Nanobody variants against the alsin VPS9 domain

The target is the VPS9 domain of human alsin: KQPDIALLGFLGVQRKFWPATLSILGESKKVLPTTKDACFASAVECLQQISTTFTPSDKLKVIQQTFEEISQSVLASLHEDFLWSMDDLFPVFLYVVLRARIRNLGSEVHLIEDLMDPYLQHGEQGIMFTTLKACYYQIQREKLN

The starting nanobody, numbered sequentially along its chain, is: EVQLLESGGGEVQPGGSLRLSCAASGFTVSSYFMSWYRQAPGKQREWVSTIFSLGNTNYAESVKGRFTISRDNAKNTLYLQMSSLRAEDTAVYYCARNAWRSTREGLTLVNPVWGQGTLVTVKP

Computed backbone of the complex, before any changes:
Amino acid sequence: KQPDIALLGFLGVQRKFWPATLSILGESKKVLPTTKDACFASAVECLQQISTTFTPSDKLKVIQQTFEEISQSVLASLHEDFLWSMDDLFPVFLYVVLRARIRNLGSEVHLIEDLMDPYLQHGEQGIMFTTLKACYYQIQREKLN
Amino acid sequence: EVQLLESGGGEVQPGGSLRLSCAASGFTVSSYFMSWYRQAPGKQREWVSTIFSLGNTNYAESVKGRFTISRDNAKNTLYLQMSSLRAEDTAVYYCARNAWRSTREGLTLVNPVWGQGTLVTVKP
Repeated sequence: KQPDIALLGFLGVQRKFWPATLSILGESKKVLPTTKDACFASAVECLQQISTTFTPSDKLKVIQQTFEEISQSVLASLHEDFLWSMDDLFPVFLYVVLRARIRNLGSEVHLIEDLMDPYLQHGEQGIMFTTLKACYYQIQREKLN
Repeated sequence: EVQLLESGGGEVQPGGSLRLSCAASGFTVSSYFMSWYRQAPGKQREWVSTIFSLGNTNYAESVKGRFTISRDNAKNTLYLQMSSLRAEDTAVYYCARNAWRSTREGLTLVNPVWGQGTLVTVKP
């Protein structure tokens, strides 16, 4: 019994990404993050900083760094450059978002959406933000209690 | 094998409309970030629009309000409905499946699967 393995499987995270993400898990839990889980812990801690940044630009940097932390964790396990599909990346990022337990994620998303530099929307930060937005709406639709 | 095949390009008068299609095989379009790009003669390829796996859409400012990206999951096909066309919209249009590449230097957005493109010409 390893709750993080079950959650990774439930979210559809492919097994090739599991070694980078797996850790000894504490307890059975809701889909919400816990403070001591090691799976993508650095990405989770990074994303939590979104609540402590002020400007849309700084929040976008937090989002971008979160993706970089996920990438670093998987690279450490795979030892080679690799390509993500969104079928691979979205469940992993969604897991990180769920683990981060951002209190008012909707407010963060709306603030960034309303105030971000429109020029950034077509670049890497814009796509990363849109991925976070998709995660938020997925969580709202599923109402994972 | 993963393939993308664009169609629907052609000549059109200013103010006219065209609908581009991108038939996909080897994967499910609704499971990916799918994009349209275009490249005018002598210019760099530029992003036009993206539709995300959950249906959200984004548009380049130059096409917002005139172009609509959509998909038909039953036909596994991506579309770009273009209206109010202008001479500057003349380009070869490509559909693409987006991917992120992880390297030791960082994470970058790449388009590992491209179609061959379809030419749109807006006559003066």

Every structure and binding outcome described here is a computational prediction, not a measurement.

The first mutant, Ser102Asn, alters a CDR3 serine that hydrogen-bonds to target Ser71 and Trp84 and rests against Leu75 and Phe82. The mutation seems to diminish predicted affinity. No reliable binding pose emerges, perhaps because asparagine is too large for this site.

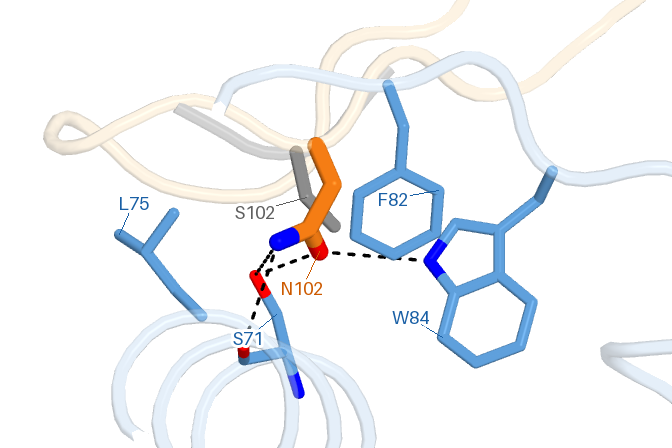
Ser102Asn, with the old side chain in gray, the new in orange, and target Ser71, Leu75, Phe82 and Trp84 in blue. These views use one predicted model apiece and draw its polar contacts as dashes; only those that persist from model to model count as bonds in the text.

Thr103Tyr changes the next residue, which lies against target Asp81. In the model, it renders the binder less sticky. Tyrosine still meets Asp81, but binder Leu107 loses its backbone hydrogen bond to target Glu68, suggesting that the ring disturbs the loop.

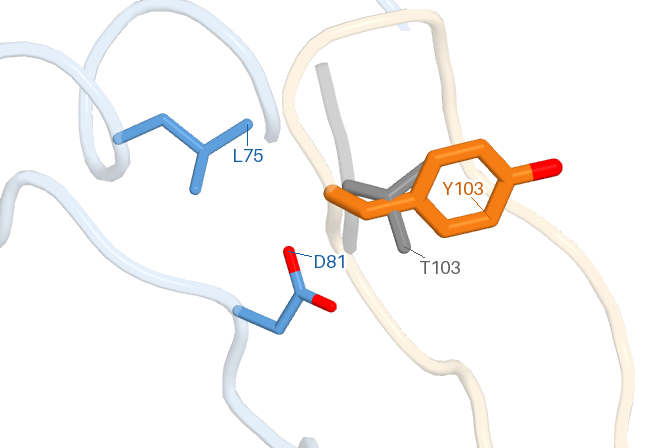
Thr103Tyr beside target Leu75 and Asp81.

Ser53Lys+Asn58Asp replaces a CDR2 serine without stable contacts and an asparagine hydrogen-bonded to target Thr130. The computed verdict is neutral, and the starting design remains the incumbent. Lys53 forms a salt bridge with target Asp87, while Asp58 bonds to target Gln121 and Thr130. The cost of stripping water from these charges may offset the gains.

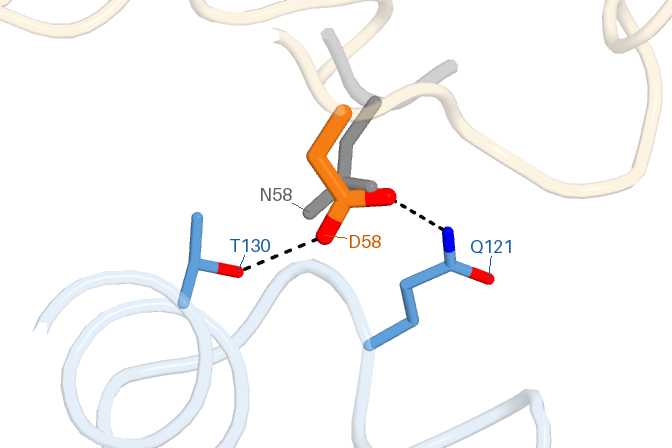
Asn58Asp with target Gln121 and Thr130.

Ser31Tyr enlarges a CDR1 residue that only grazes target Met86 and Asp87. The variant's predicted grip tightens, and it becomes the incumbent. Tyrosine merely brushes the same residues and target Lys16, so the contacts do not explain the gain.

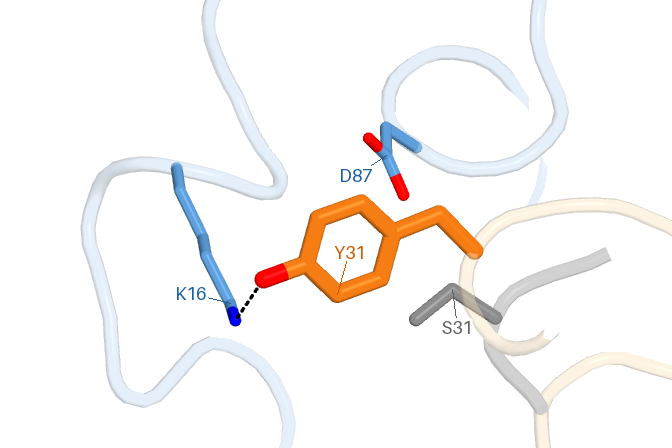
Ser31Tyr near target Lys16 and Asp87.

Phe52Tyr+Pro112Tyr alters a CDR2 ring resting on target Thr130 and a CDR3 proline skimming target Leu83. Under this pair, modelled binding is far worse. Tyr52 adds a hydrogen bond to Thr130, while Tyr112 finds no lasting partner. Crowding at position 52 or the loss of proline's rigidity could be responsible.

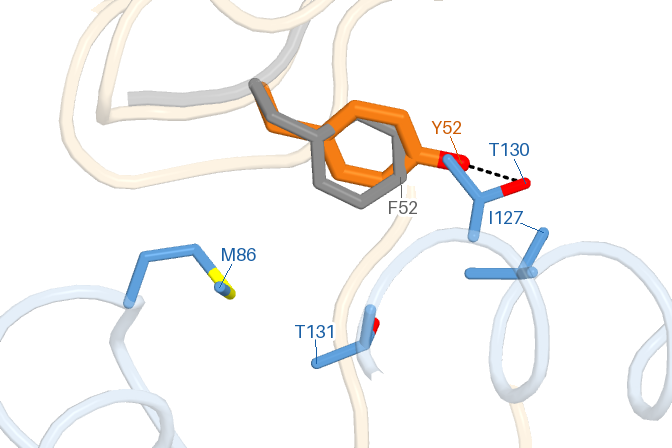
Phe52Tyr among target Met86, Ile127, Thr130 and Thr131.

Tyr31Ser+Phe52Val+Ser53Lys+Asn56Val reverts the loosely engaged tyrosine and reworks CDR2, where Phe52 touches target Thr130, Ser53 has no stable partner and Asn56 meets target Ala134. The combination seems to enhance predicted affinity greatly and becomes the incumbent. Ser31 now makes backbone hydrogen bonds with target Met86 and Asp87, and Val52 keeps the Thr130 contact. Lys53 lies along target Met86 and Phe90 and pairs with Asp87, while Val56 reaches target Thr130, Lys133, Ala134 and Tyr137. Compact nonpolar side chains may let both loops settle closer, although no single mutation can be credited.

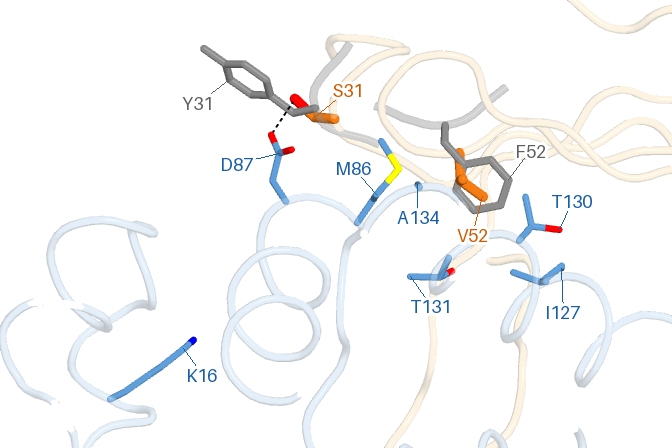
Phe52Val and Tyr31Ser with target residues including Met86, Asp87 and Thr130.

Asn58Asp+Ser102Ala changes an asparagine now resting on target Thr130 and the serine bonded to target Ser71 and Trp84. The pair is predicted to make the binder far less sticky. Ala102 loses both side-chain hydrogen bonds, and Asp58 gains a salt bridge to target Lys133 but approaches target Glu113. Lost bonds and like-charge repulsion may both contribute.

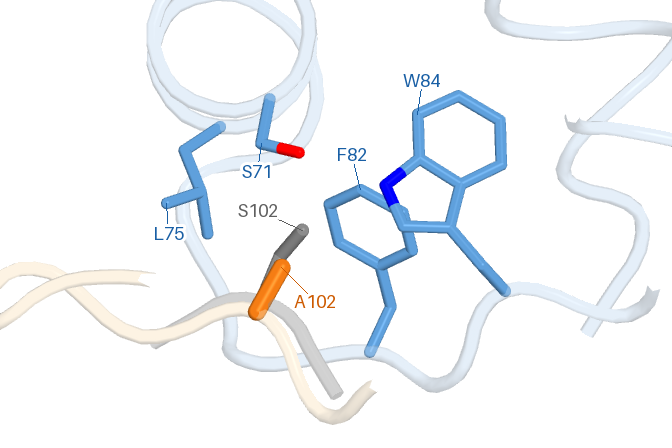
Ser102Ala with target Ser71, Leu75, Phe82 and Trp84.

Lys53Leu+Trp100Phe replaces the lysine paired with target Asp87 and a CDR3 tryptophan nestled among target Trp84, Leu89, Glu124, Ile127 and Met128. The computed verdict is a loss. Leu53 retains the nonpolar contacts but cannot form the salt bridge, while Phe100 keeps all the tryptophan's partners. The missing charge, a looser fit of the smaller ring, or both may explain the result.

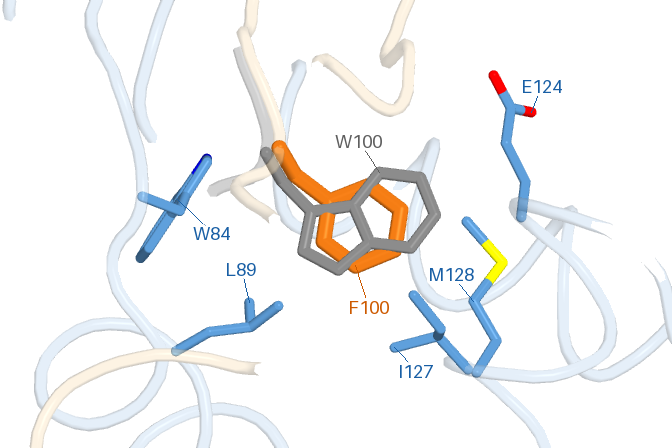
Trp100Phe among target Trp84, Leu89, Glu124, Ile127 and Met128.

Phe33Met+Leu107Gly removes a CDR1 ring touching target Met86, Leu89 and Ile127 and a CDR3 leucine touching target Phe67 and Ser71. The variant's modelled grip loosens. Met33 no longer reaches Leu89, Gly107 keeps only its backbone bond to target Glu68, and binder Ser31 loses its hydrogen bonds. Reduced hydrophobic burial is a plausible cause.

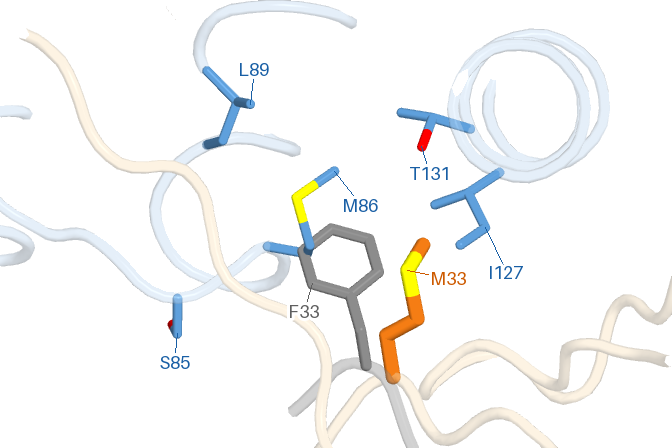
Phe33Met with target residues including Met86, Leu89 and Ile127.

In Ser30Lys+Ser31Asn+Tyr32Ala+Leu54Asp, the three original CDR1 residues line target Ser85 to Asp87, with Ser31 supplying the hydrogen bonds, while CDR2 Leu54 leans on target Tyr137, Gln138 and Arg141. Under these mutations, predicted binding is far worse. The CDR1 positions retain glancing contacts at most, and Asp54 keeps only Arg141, with which it forms a salt bridge. One ion pair apparently cannot replace the lost bonds and packing.

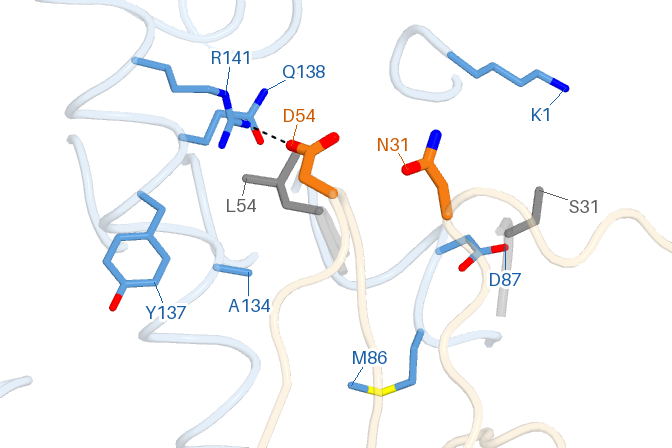
Leu54Asp and Ser31Asn with target residues including Asp87, Tyr137 and Arg141.

Ser102Ala alone removes the hydroxyl bonded to target Ser71 and Trp84. It seems to diminish computed affinity. Alanine preserves the backbone bond to target Phe82 but loses those polar links and the contact with target Leu75, which probably accounts for the cost in this incumbent.

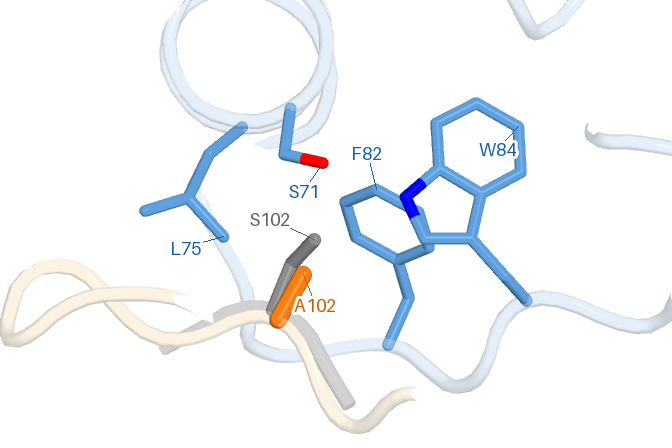
Ser102Ala beside target Ser71, Leu75, Phe82 and Trp84.

Thr50Leu+Gly106Lys changes a CDR2 threonine against target Ile127 and a CDR3 glycine grazing target Glu68 and Gln72. The modelled binder is about as sticky as before, so the incumbent stays. Leu50 additionally reaches target Thr130, but binder Val56 and Asn58 lose that contact, and Lys106 only brushes Glu68. Packing appears to be redistributed with little net benefit.

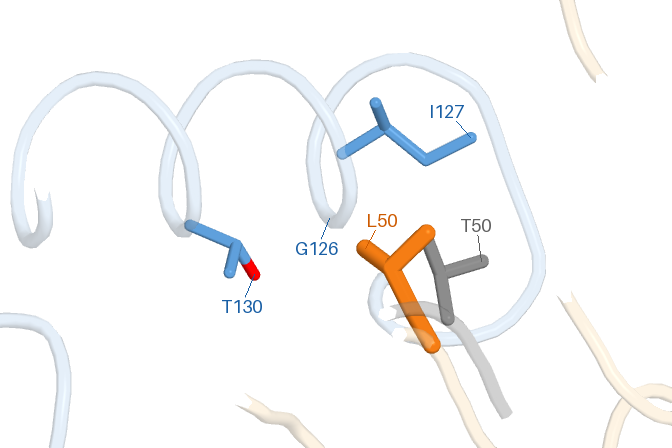
Thr50Leu with target Gly126, Ile127 and Thr130.

Thr57Ala trims a CDR2 residue in marginal contact with target Thr130 and Lys133. The predicted verdict is a slight gain, and the mutation is carried forward. Alanine is equally peripheral, so its own contacts offer no explanation.

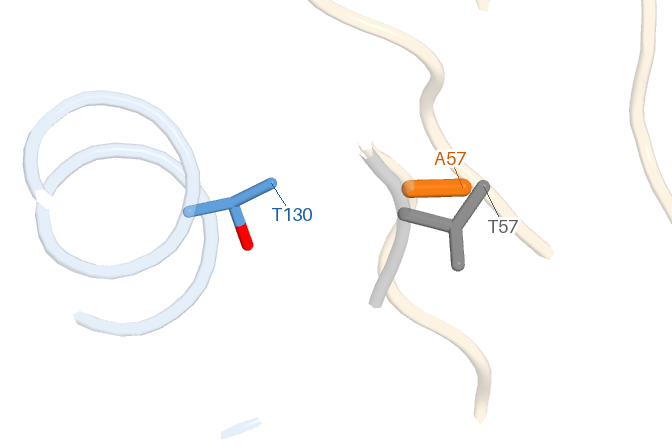
Thr57Ala near target Thr130.

Ser102Ala+Pro112Glu combines removal of the hydroxyl bonded to target Ser71 and Trp84 with replacement of a proline that now lacks stable contacts. The variant's computed grip tightens, making it the incumbent. Ala102 holds target Phe82 through packing and a backbone bond, while Glu112 just skims target Leu83. Since Ser102Ala alone is unfavorable in the preceding incumbent, Pro112Glu may compensate, perhaps by relaxing the loop. It is not tested alone, however, and the contacts leave the gain unexplained.

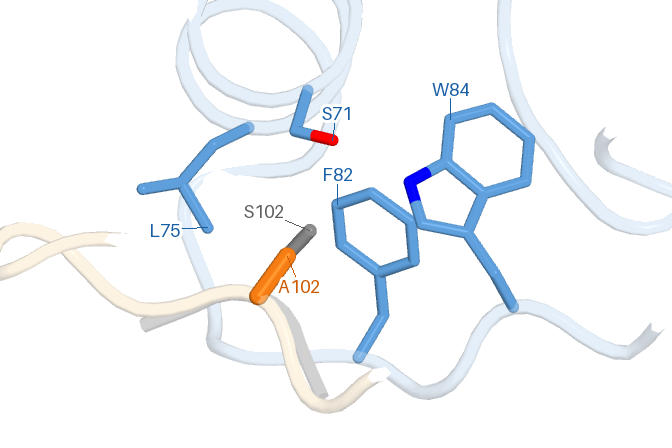
Ser102Ala amid target Ser71, Leu75, Phe82 and Trp84.

Val52Asn puts a polar amide in place of the valine resting on target Thr130. Under this mutation, predicted binding is far worse. The model finds no dependable pose, possibly because an amide is poorly accommodated on this largely nonpolar surface.

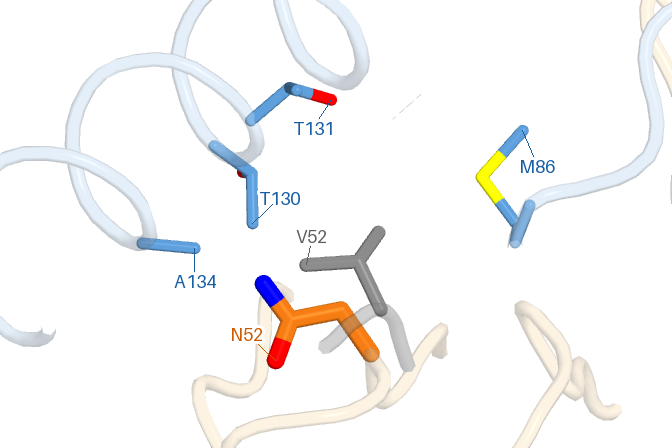
Val52Asn with target Met86, Thr130, Thr131 and Ala134.

The best design overall carries Phe52Val+Ser53Lys+Asn56Val+Thr57Ala+Ser102Ala+Pro112Glu. Its interface is confidently modelled, and it is predicted to bind far better than the starting nanobody. Its sequence is: EVQLLESGGGEVQPGGSLRLSCAASGFTVSSYFMSWYRQAPGKQREWVSTIVKLGVANYAESVKGRFTISRDNAKNTLYLQMSSLRAEDTAVYYCARNAWRATREGLTLVNEVWGQGTLVTVKP

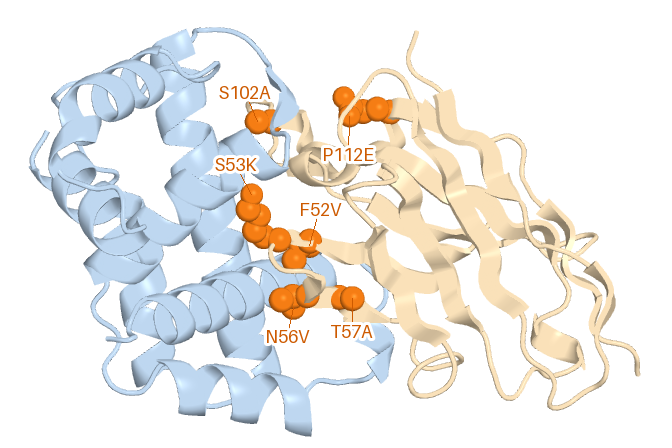
The final complex, with the target in pale blue, the binder in pale orange and side chains that differ from the start as orange spheres.

The predictions favor a binder whose CDR3 backbone pairs with the target strand at Phe82 and Trp84, supported by a large aromatic residue at binder position 100 and a leucine at 107 against target Phe67. Position 102 is best kept small, with serine preferred in the single comparisons and alanine accepted alongside Glu112. In CDR2, they favor compact nonpolar residues at 52 and 56 and leucine at 54, facing the target helix from Thr130 to Arg141, together with a lysine at 53 that pairs with target Asp87. In CDR1, the favored arrangement has Ser31 bonded to target Met86 and Asp87, and Phe33 against target Met86 and Leu89. The predictions argue against asparagine at binder positions 52 or 102 and tyrosine at 103, and against combinations that strip hydrophobic packing or disengage CDR1, even when they add a salt bridge.